Scientist: The target is a thioesterase domain-containing protein from Eggerthellaceae: MLDPLVLDFCKSDVADIGGLERSEFICAEEGRFEMRAYPGPDSANNIGTVHGGFLLALADMAGTGVADTYGFQNTTMSLTANFLRPGLVDDEYFEVVGTVVHKGRRSVVSDVEIARPDGKILVKATCTVALFETRIGEA

The starting design is a 64-residue minibinder: SVEEKILEILERYRSELSPALFEAARIRLKRLARVSDYSDEELEEIVKMVVNTYKIAHALYKND

Here is the predicted structure of the unmutated complex.
């Protein structure tokens, strides 16, 4: 049986992760996708740093963003991330950059980096995205 | 309301937190108060714990 306060903390872990809606597109070209994210109080985890889930969602956006540059509908197959430094809710923004590692007929593998304005890396991730035969813009 | 009580207690710590951290603590405390009915004494201890945790984590990583 868990300590009652510990159980309360567990229950409170099931909550929204906010802040992703403030994110903005910066630029894209074939095999590269750049966006900027704006953390804040609503992106915090239990210790007051930026939630790992917020950072993972950014990595997925950039990974699927790289796949989008090839013009096919797509969906994430796998995402693996290393959290190298915590993000702080005081950080003004994060730069999120996806870069293709391998483009195949049915998949795209990309590296994603998330960095602070000073260039220090918070996350390095690898994203594998499945490509559908359906092209973006076709019925 | 419990939200008003949280703010009243948390306000005692405002000068110790950045504006973003203060609001993050307020959001966190609101979430905790939704899952249990805390006495005033329990709430004061929980607020102190959350604030101290946030301060420690930021101190460790701010200079990194």
């Amino acid at each position: 049986m868990l300590d009652p306060l510990v159980l309360d903390f567990c229950k409170s872990d099931v909550a929204d992760i906010g802040g992703l809606e403030r994110s903005e597109f910066i630029c894209a070209e074939e095999g590269r996708f750049e966006m900027r994210a704006y953390p804040g109080p609503d992106s915090a985890n239990n210790i007051g740093t930026v939630h790992g889930g917020f950072l993972l969602a950014l990595a997925d956006m950039a990974g699927t963003g790289v796949a989008d540059t090839y013009g096919f509908q797509n969906t994430t197959m796998s995402l693996t991330a290393n959290f190298l430094r915590p993000g702080l809710v005081d950080d003004e923004y994060f730069e999120v950059v996806g870069t293709v590692v391998h483009k195949g007929r049915r998949s795209v593998v990309s590296d994603v980096e998330i960095a602070r304005p000073d260039g220090k890396i918070l996350v390095k991730a690898t994203c594998t995205v499945a490509l559908f035969e359906t092209r973006i813009g076709e019925a | 309301s419990v939200e008003e009580k949280i703010l009243e207690i948390l306000e005692r710590y405002r000068s110790e937190l950045s504006p973003a951290l203060f609001e993050a603590a307020r959001i966190r405390l609101k979430r905790l108060a939704r899952v249990s009915d805390y006495s005033d004494e329990e709430l004061e201890e929980i607020v102190k714990m959350v604030v101290n945790t946030y301060k420690i984590a930021h101190a460790l990583y701010k200079n990194d």

Where does it sit?

Colleague: Its second and third helices cover a mixed surface. The target offers nonpolar side chains at Leu5, Phe9, Pro41, Ile47, Leu88 and Val89, interspersed with polar ones such as Asp8, Asn46 and Asp90. All the structures and binding outcomes here are computational estimates, and none has been measured. Each design is made from, and compared with, the best one so far, called the reference.

Scientist: What does Met49Phe do in the binder's third helix?

Colleague: Computed binding stays about the same. Both side chains rest against target Phe9, and an aromatic ring seems to offer no advantage over methionine. Binder Arg28 gains a salt bridge to target Asp13, but the starting design remains the reference.

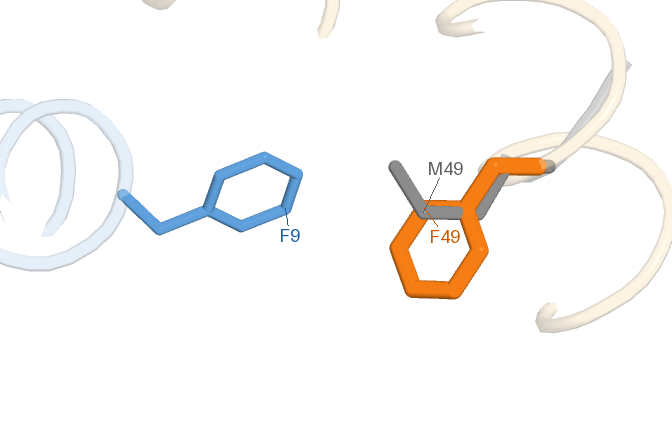
Met49Phe beside target Phe9, with the old side chain gray, the new one orange and the target blue. Only one of the repeated predictions is pictured each time, with dashes for its possible hydrogen bonds; the description keeps to bonds found in a majority of the models.

Scientist: And Ser36Ala, in the loop after the second helix?

Colleague: There is no real change in computed binding. Serine and alanine both only graze target Asp8, so removing the hydroxyl apparently costs little here.

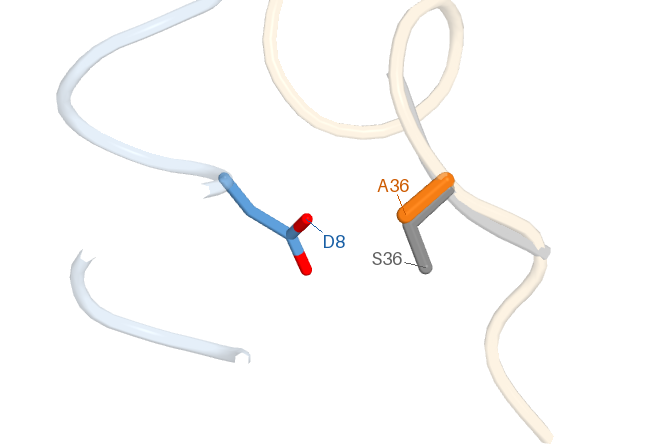
Ser36Ala near target Asp8.

Scientist: What about Tyr38Phe + Tyr54Asn?

Colleague: Computed binding goes down. Without its hydroxyl, binder loop residue 38 loses its hydrogen bond to target Asp8 and lies against target Leu5. In the third helix, Asn54 hardly reaches target Ile47 and Gly48, which the tyrosine covers. Either loss could be responsible, and new links from binder Ser36 to target Asp8 and binder Asp64 to target Arg85 do not compensate.

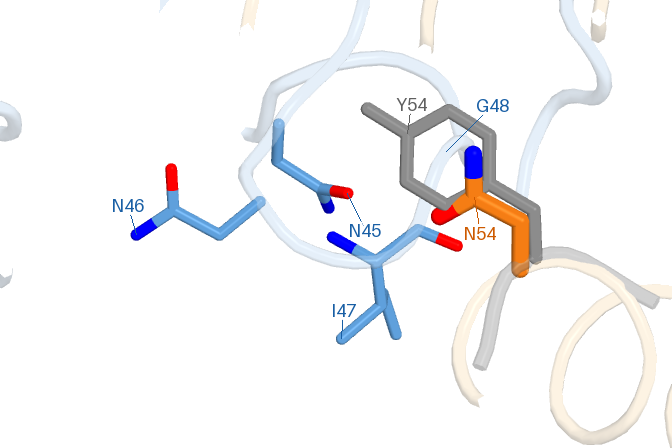
Tyr54Asn with target Asn46, Ile47 and Gly48.

Scientist: How does Leu21Phe + Glu23Val fare in the second helix?

Colleague: This pair sends computed binding down. Binder Phe21 keeps leucine's contact with target Val89 and adds target Gly48 and Asp90, while valine meets target Pro41 as glutamate does. Binder His58 loses its contact with target Leu88, which might reflect crowding, but neither mutation can be singled out.

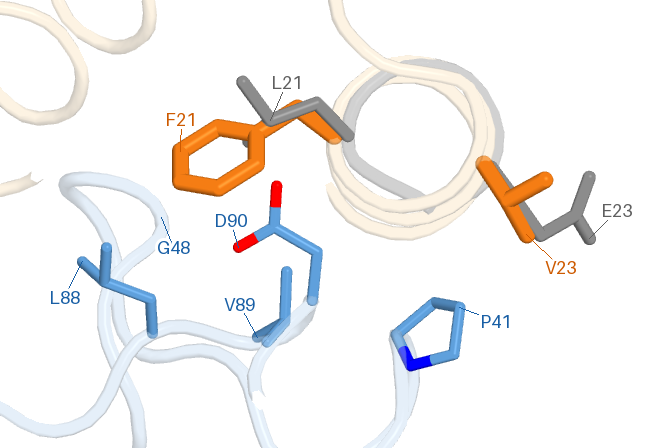
Leu21Phe + Glu23Val with target Pro41, Gly48, Leu88, Val89 and Asp90.

Scientist: What happens with Leu32Thr + His58Ile, one on each interface helix?

Colleague: Computed binding goes down sharply. Binder position 32 trades nonpolar contact with target Phe9 for a hydrogen bond to target Asp8, and isoleucine only brushes target Leu88, where histidine sits snugly. Binder Arg28 and Arg31 also lose their hydrogen bonds to target Asn46 and the Asp16 backbone, respectively. Uncovering hydrophobic surface is a plausible cost, though the mutations' effects cannot be separated.

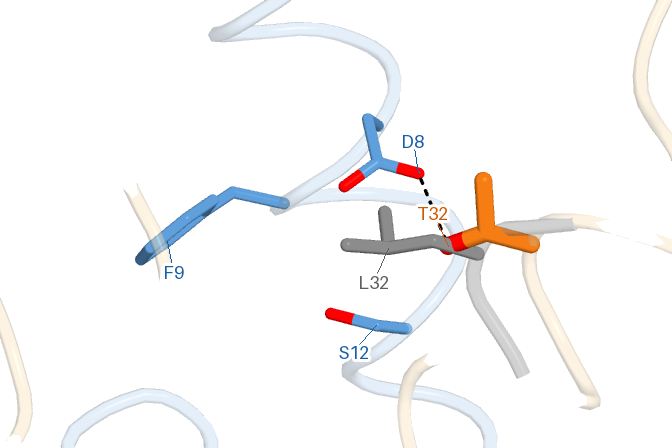
Leu32Thr with target Asp8, Phe9 and Ser12.

Scientist: And Glu23Asn + Thr53Phe?

Colleague: Computed binding goes down. Binder position 23 still meets target Pro41, and position 53, in the third helix, still meets target Ile47. One mutation removes a charge and the other adds bulk, but the contacts do not explain the drop.

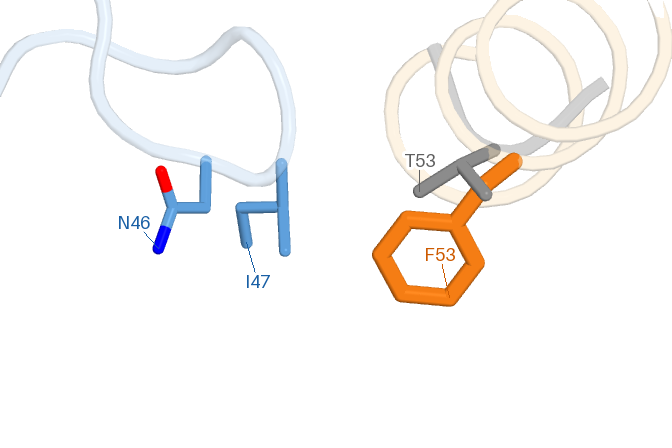
Thr53Phe beside target Asn46 and Ile47.

Scientist: What does Ser18Ile do, in the loop before the second helix?

Colleague: It leaves computed binding about level. Serine's hydrogen bond to target Asp90 gives way to simple packing. Binder Tyr54 gains a hydrogen bond to the target's Asn45 backbone, and binder His58 meets target Asp90, which may offset the loss.

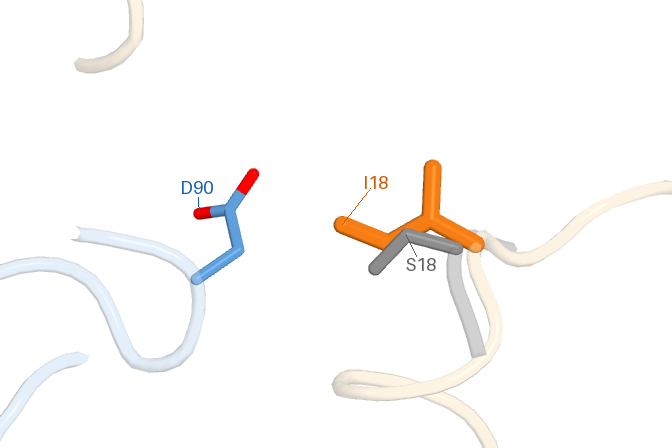
Ser18Ile next to target Asp90.

Scientist: How about Arg28Ala, in the middle of the second helix?

Colleague: Computed binding holds steady. The arginine hydrogen-bonds to target Ser12 and Asn46, whereas alanine has no lasting contact with the target. Those bonds may only just repay the cost of immobilizing a long, charged side chain and stripping away its water.

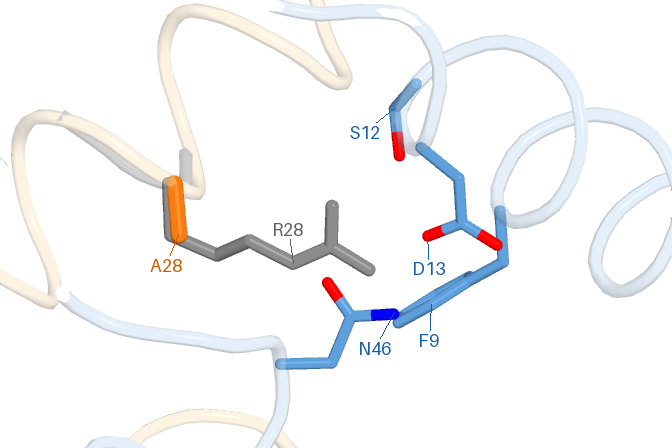
Arg28Ala with target Phe9, Ser12, Asp13 and Asn46.

Scientist: And His58Asn?

Colleague: Computed binding is essentially unchanged. The binder gives up histidine's contact with target Leu88 and gains a hydrogen bond to the backbone of target Gly48, which looks like an even exchange.

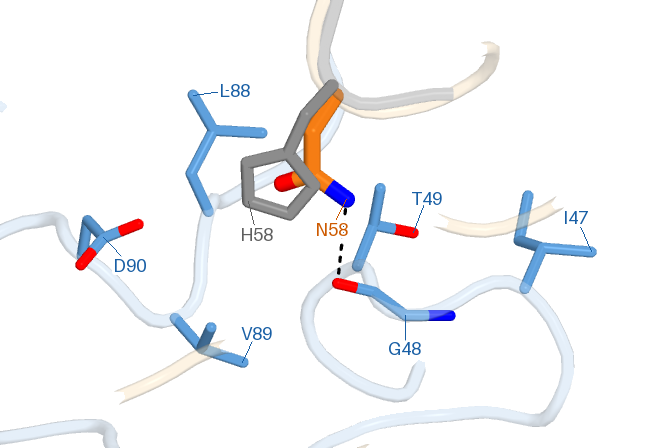
His58Asn near target Gly48 and Leu88.

Scientist: What comes of Arg31Asn in the second helix?

Colleague: No appreciable shift in computed binding. Arginine lies against target Ala15 and hydrogen-bonds to the target's Asp16 backbone, while the shorter asparagine only skims target Ser12 and Ala15. Either the lost contacts are worth little, or a new bond from binder Ser36 to target Asp8 makes up for them.

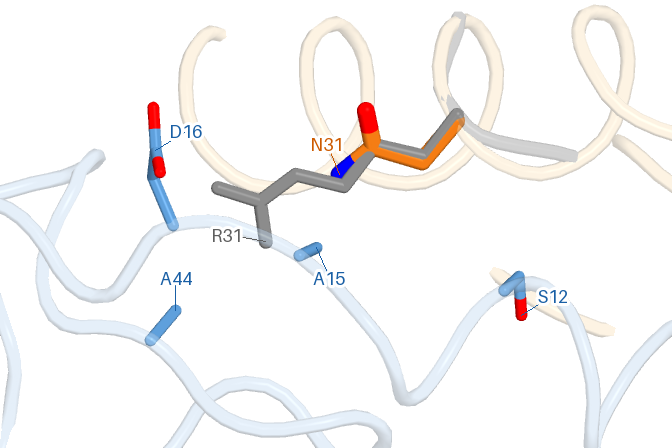
Arg31Asn with target Ser12, Ala15 and Asp16.

Scientist: And Ala24Trp, on the same helix?

Colleague: Computed binding goes down. Alanine touches only target Pro41, while tryptophan also reaches target Ala44, Ile47 and Gly48 and hydrogen-bonds to the Asn45 backbone. The added contacts do not account for the result, though so large a ring may be hard to accommodate where the helix runs close to the target.

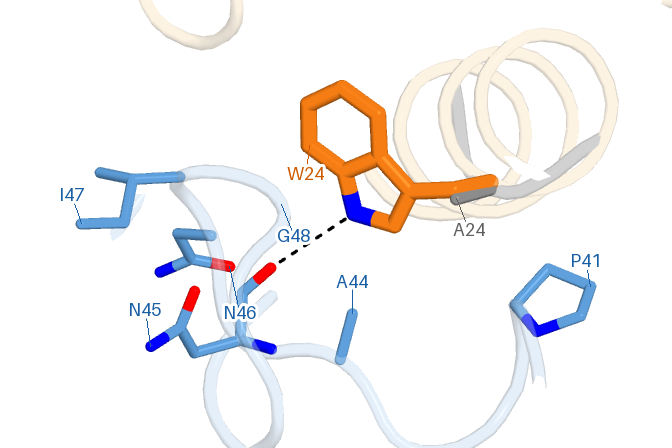
Ala24Trp among target Pro41, Ala44, Asn45, Ile47 and Gly48.

Scientist: What about Arg28Gln?

Colleague: Computed binding goes up, and this design becomes the reference. Glutamine keeps the hydrogen bond and packing with target Asn46 while dropping the bond to target Ser12. Since alanine matches arginine and glutamine beats it, a shorter, neutral amide may retain the useful interaction at less cost. Binder Leu32 and Ser36 also gain contacts with target Asp8.

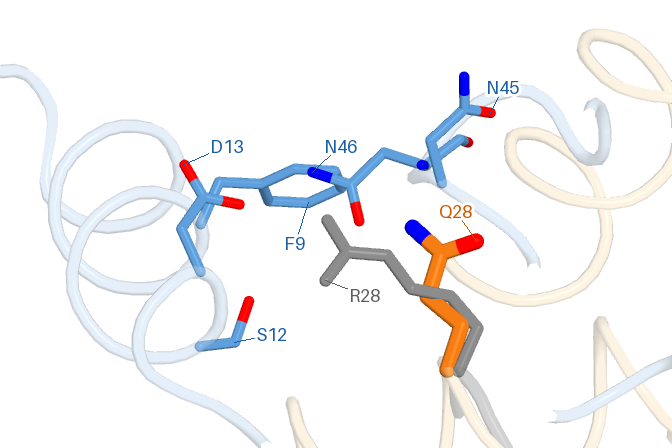
Arg28Gln with target Ser12, Asp13 and Asn46.

Scientist: With Gln28 in the binder, what does His58Tyr do?

Colleague: It takes computed binding up and joins Arg28Gln in the reference. In this background histidine makes only glancing contact with target Leu88 and Asp90. Tyrosine settles against target Gly48, Thr49 and Leu88 and hydrogen-bonds to the backbones of target Gly48 and Val89. Its ring and hydroxyl seem to combine packing with polar bonding, where asparagine merely swaps one for the other. Some other contacts lapse, including that of binder Leu21 with target Val89.

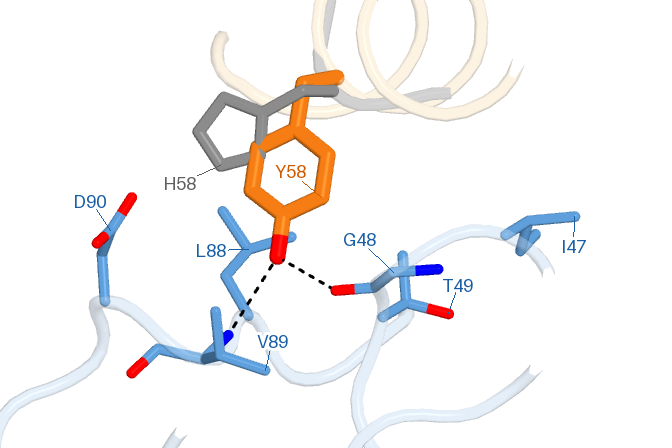
His58Tyr with target Gly48, Thr49, Leu88 and Val89.

Scientist: How does Val35Ile do, at the end of the second helix?

Colleague: Computed binding stays roughly where it is, so valine remains. Isoleucine keeps the contacts with target Asp8 and Lys11 and adds target Ser12, but binder Leu32 loses that same serine. The extra carbon appears mostly to redistribute contacts.

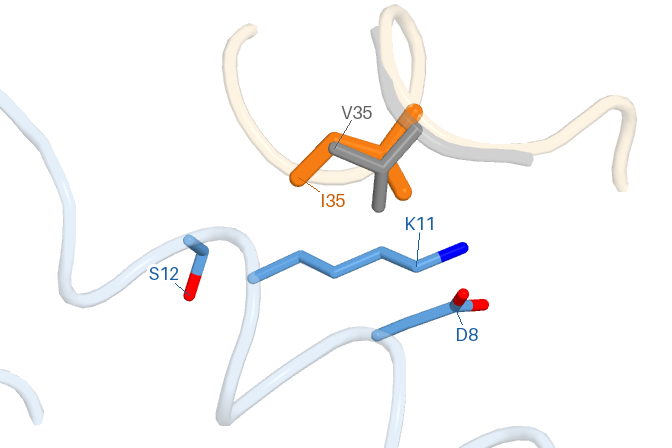
Val35Ile beside target Asp8, Lys11 and Ser12.

Scientist: And Ser18Asn + Ala20Tyr?

Colleague: Computed binding goes up, and both mutations enter the reference. Asparagine preserves serine's hydrogen bond to target Asp90. Early in the second helix, where alanine reaches only target Val89, tyrosine spans target Gly40, Pro41, Val89 and Asp90. Binder Tyr58 also shifts from target Gly48 to a hydrogen bond with target Asp90. The broader coverage is an appealing explanation, but neither mutation appears alone.

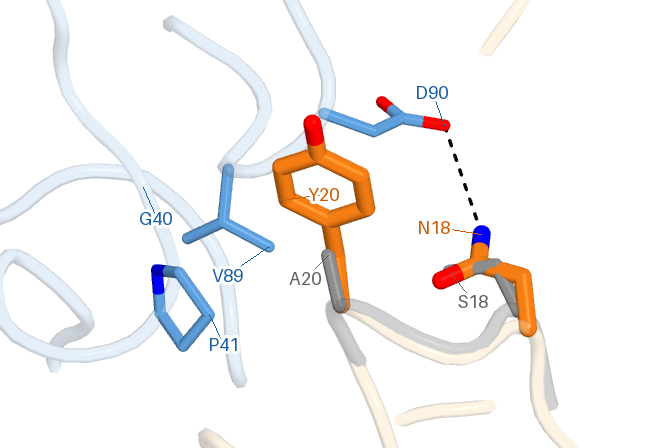
Ser18Asn + Ala20Tyr with target Gly40, Pro41, Val89 and Asp90.

Scientist: What follows from Asn18Tyr?

Colleague: Computed binding goes down, so asparagine stays. Tyrosine scarcely meets target Asp90 and loses the hydrogen bond, while binder Tyr58 also leaves that aspartate and returns to target Gly48. Isoleucine at binder position 18 is tolerated in the starting design without such a bond, so the cost may lie in this wider retreat from the aspartate.

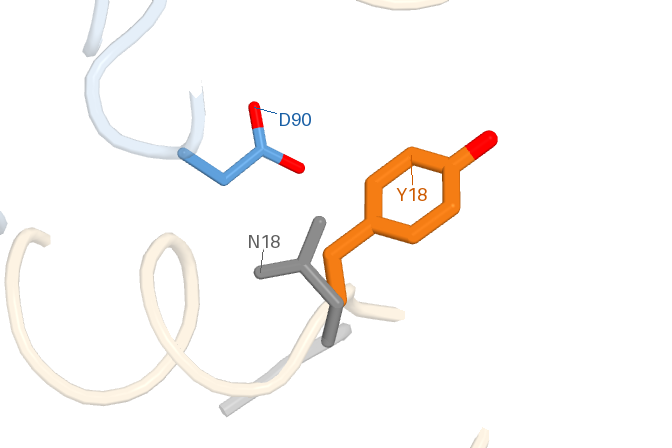
Asn18Tyr near target Asp90.

Scientist: And Leu32Ile + Ala57Arg?

Colleague: With these, computed binding goes down, and the reference stands. Isoleucine keeps leucine's contact with target Phe9 but loses target Ser12. In the third helix, arginine meets target Ile47 as alanine does, and binder Gln28 and Ile46 lose packing against target Asn46 and Leu5, respectively. Branching near the helix backbone or a charge beside a nonpolar patch could each be responsible.

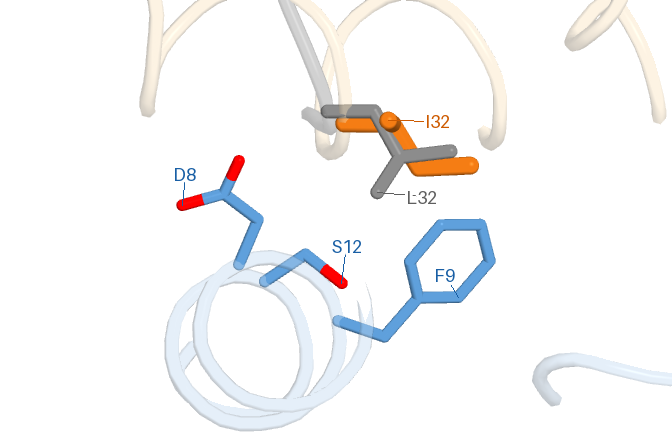
Leu32Ile with target Asp8, Phe9 and Ser12.

Scientist: Which design is best overall?

Colleague: The one carrying Ser18Asn + Ala20Tyr + Arg28Gln + His58Tyr. Its computed binding is far above that of the start, and its interface is predicted with confidence.

Its sequence is: SVEEKILEILERYRSELNPYLFEAARIQLKRLARVSDYSDEELEEIVKMVVNTYKIAYALYKND

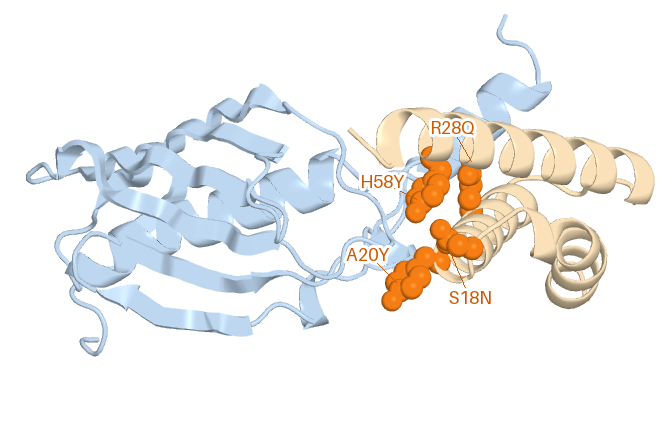
The final complex, with the target pale blue, the binder pale orange and the mutated side chains as orange spheres.

Scientist: So what does this target want from a binder?

Colleague: The predictions most clearly favor a neutral amide at binder position 28, facing target Asn46, and a tyrosine at 58 that can both pack and hydrogen-bond along the target loop from Leu88 to Asp90. They also favor binder Asn18 and Tyr20 as a pair, with the amide bonding to target Asp90 and the ring bridging target Pro41 and Val89.

Around these, they favor keeping binder Leu32 and a nonpolar residue at 49 against target Phe9, binder Tyr38 at target Asp8, and binder Thr53, Tyr54 and Ala57 around target Ile47, though most of that evidence comes from paired mutations. Binder positions 31, 35 and 36 tolerate the substitutions tried. The predictions argue against large aromatics at binder positions 18 and 24, and against assuming that a side chain is better simply because it touches more of the target.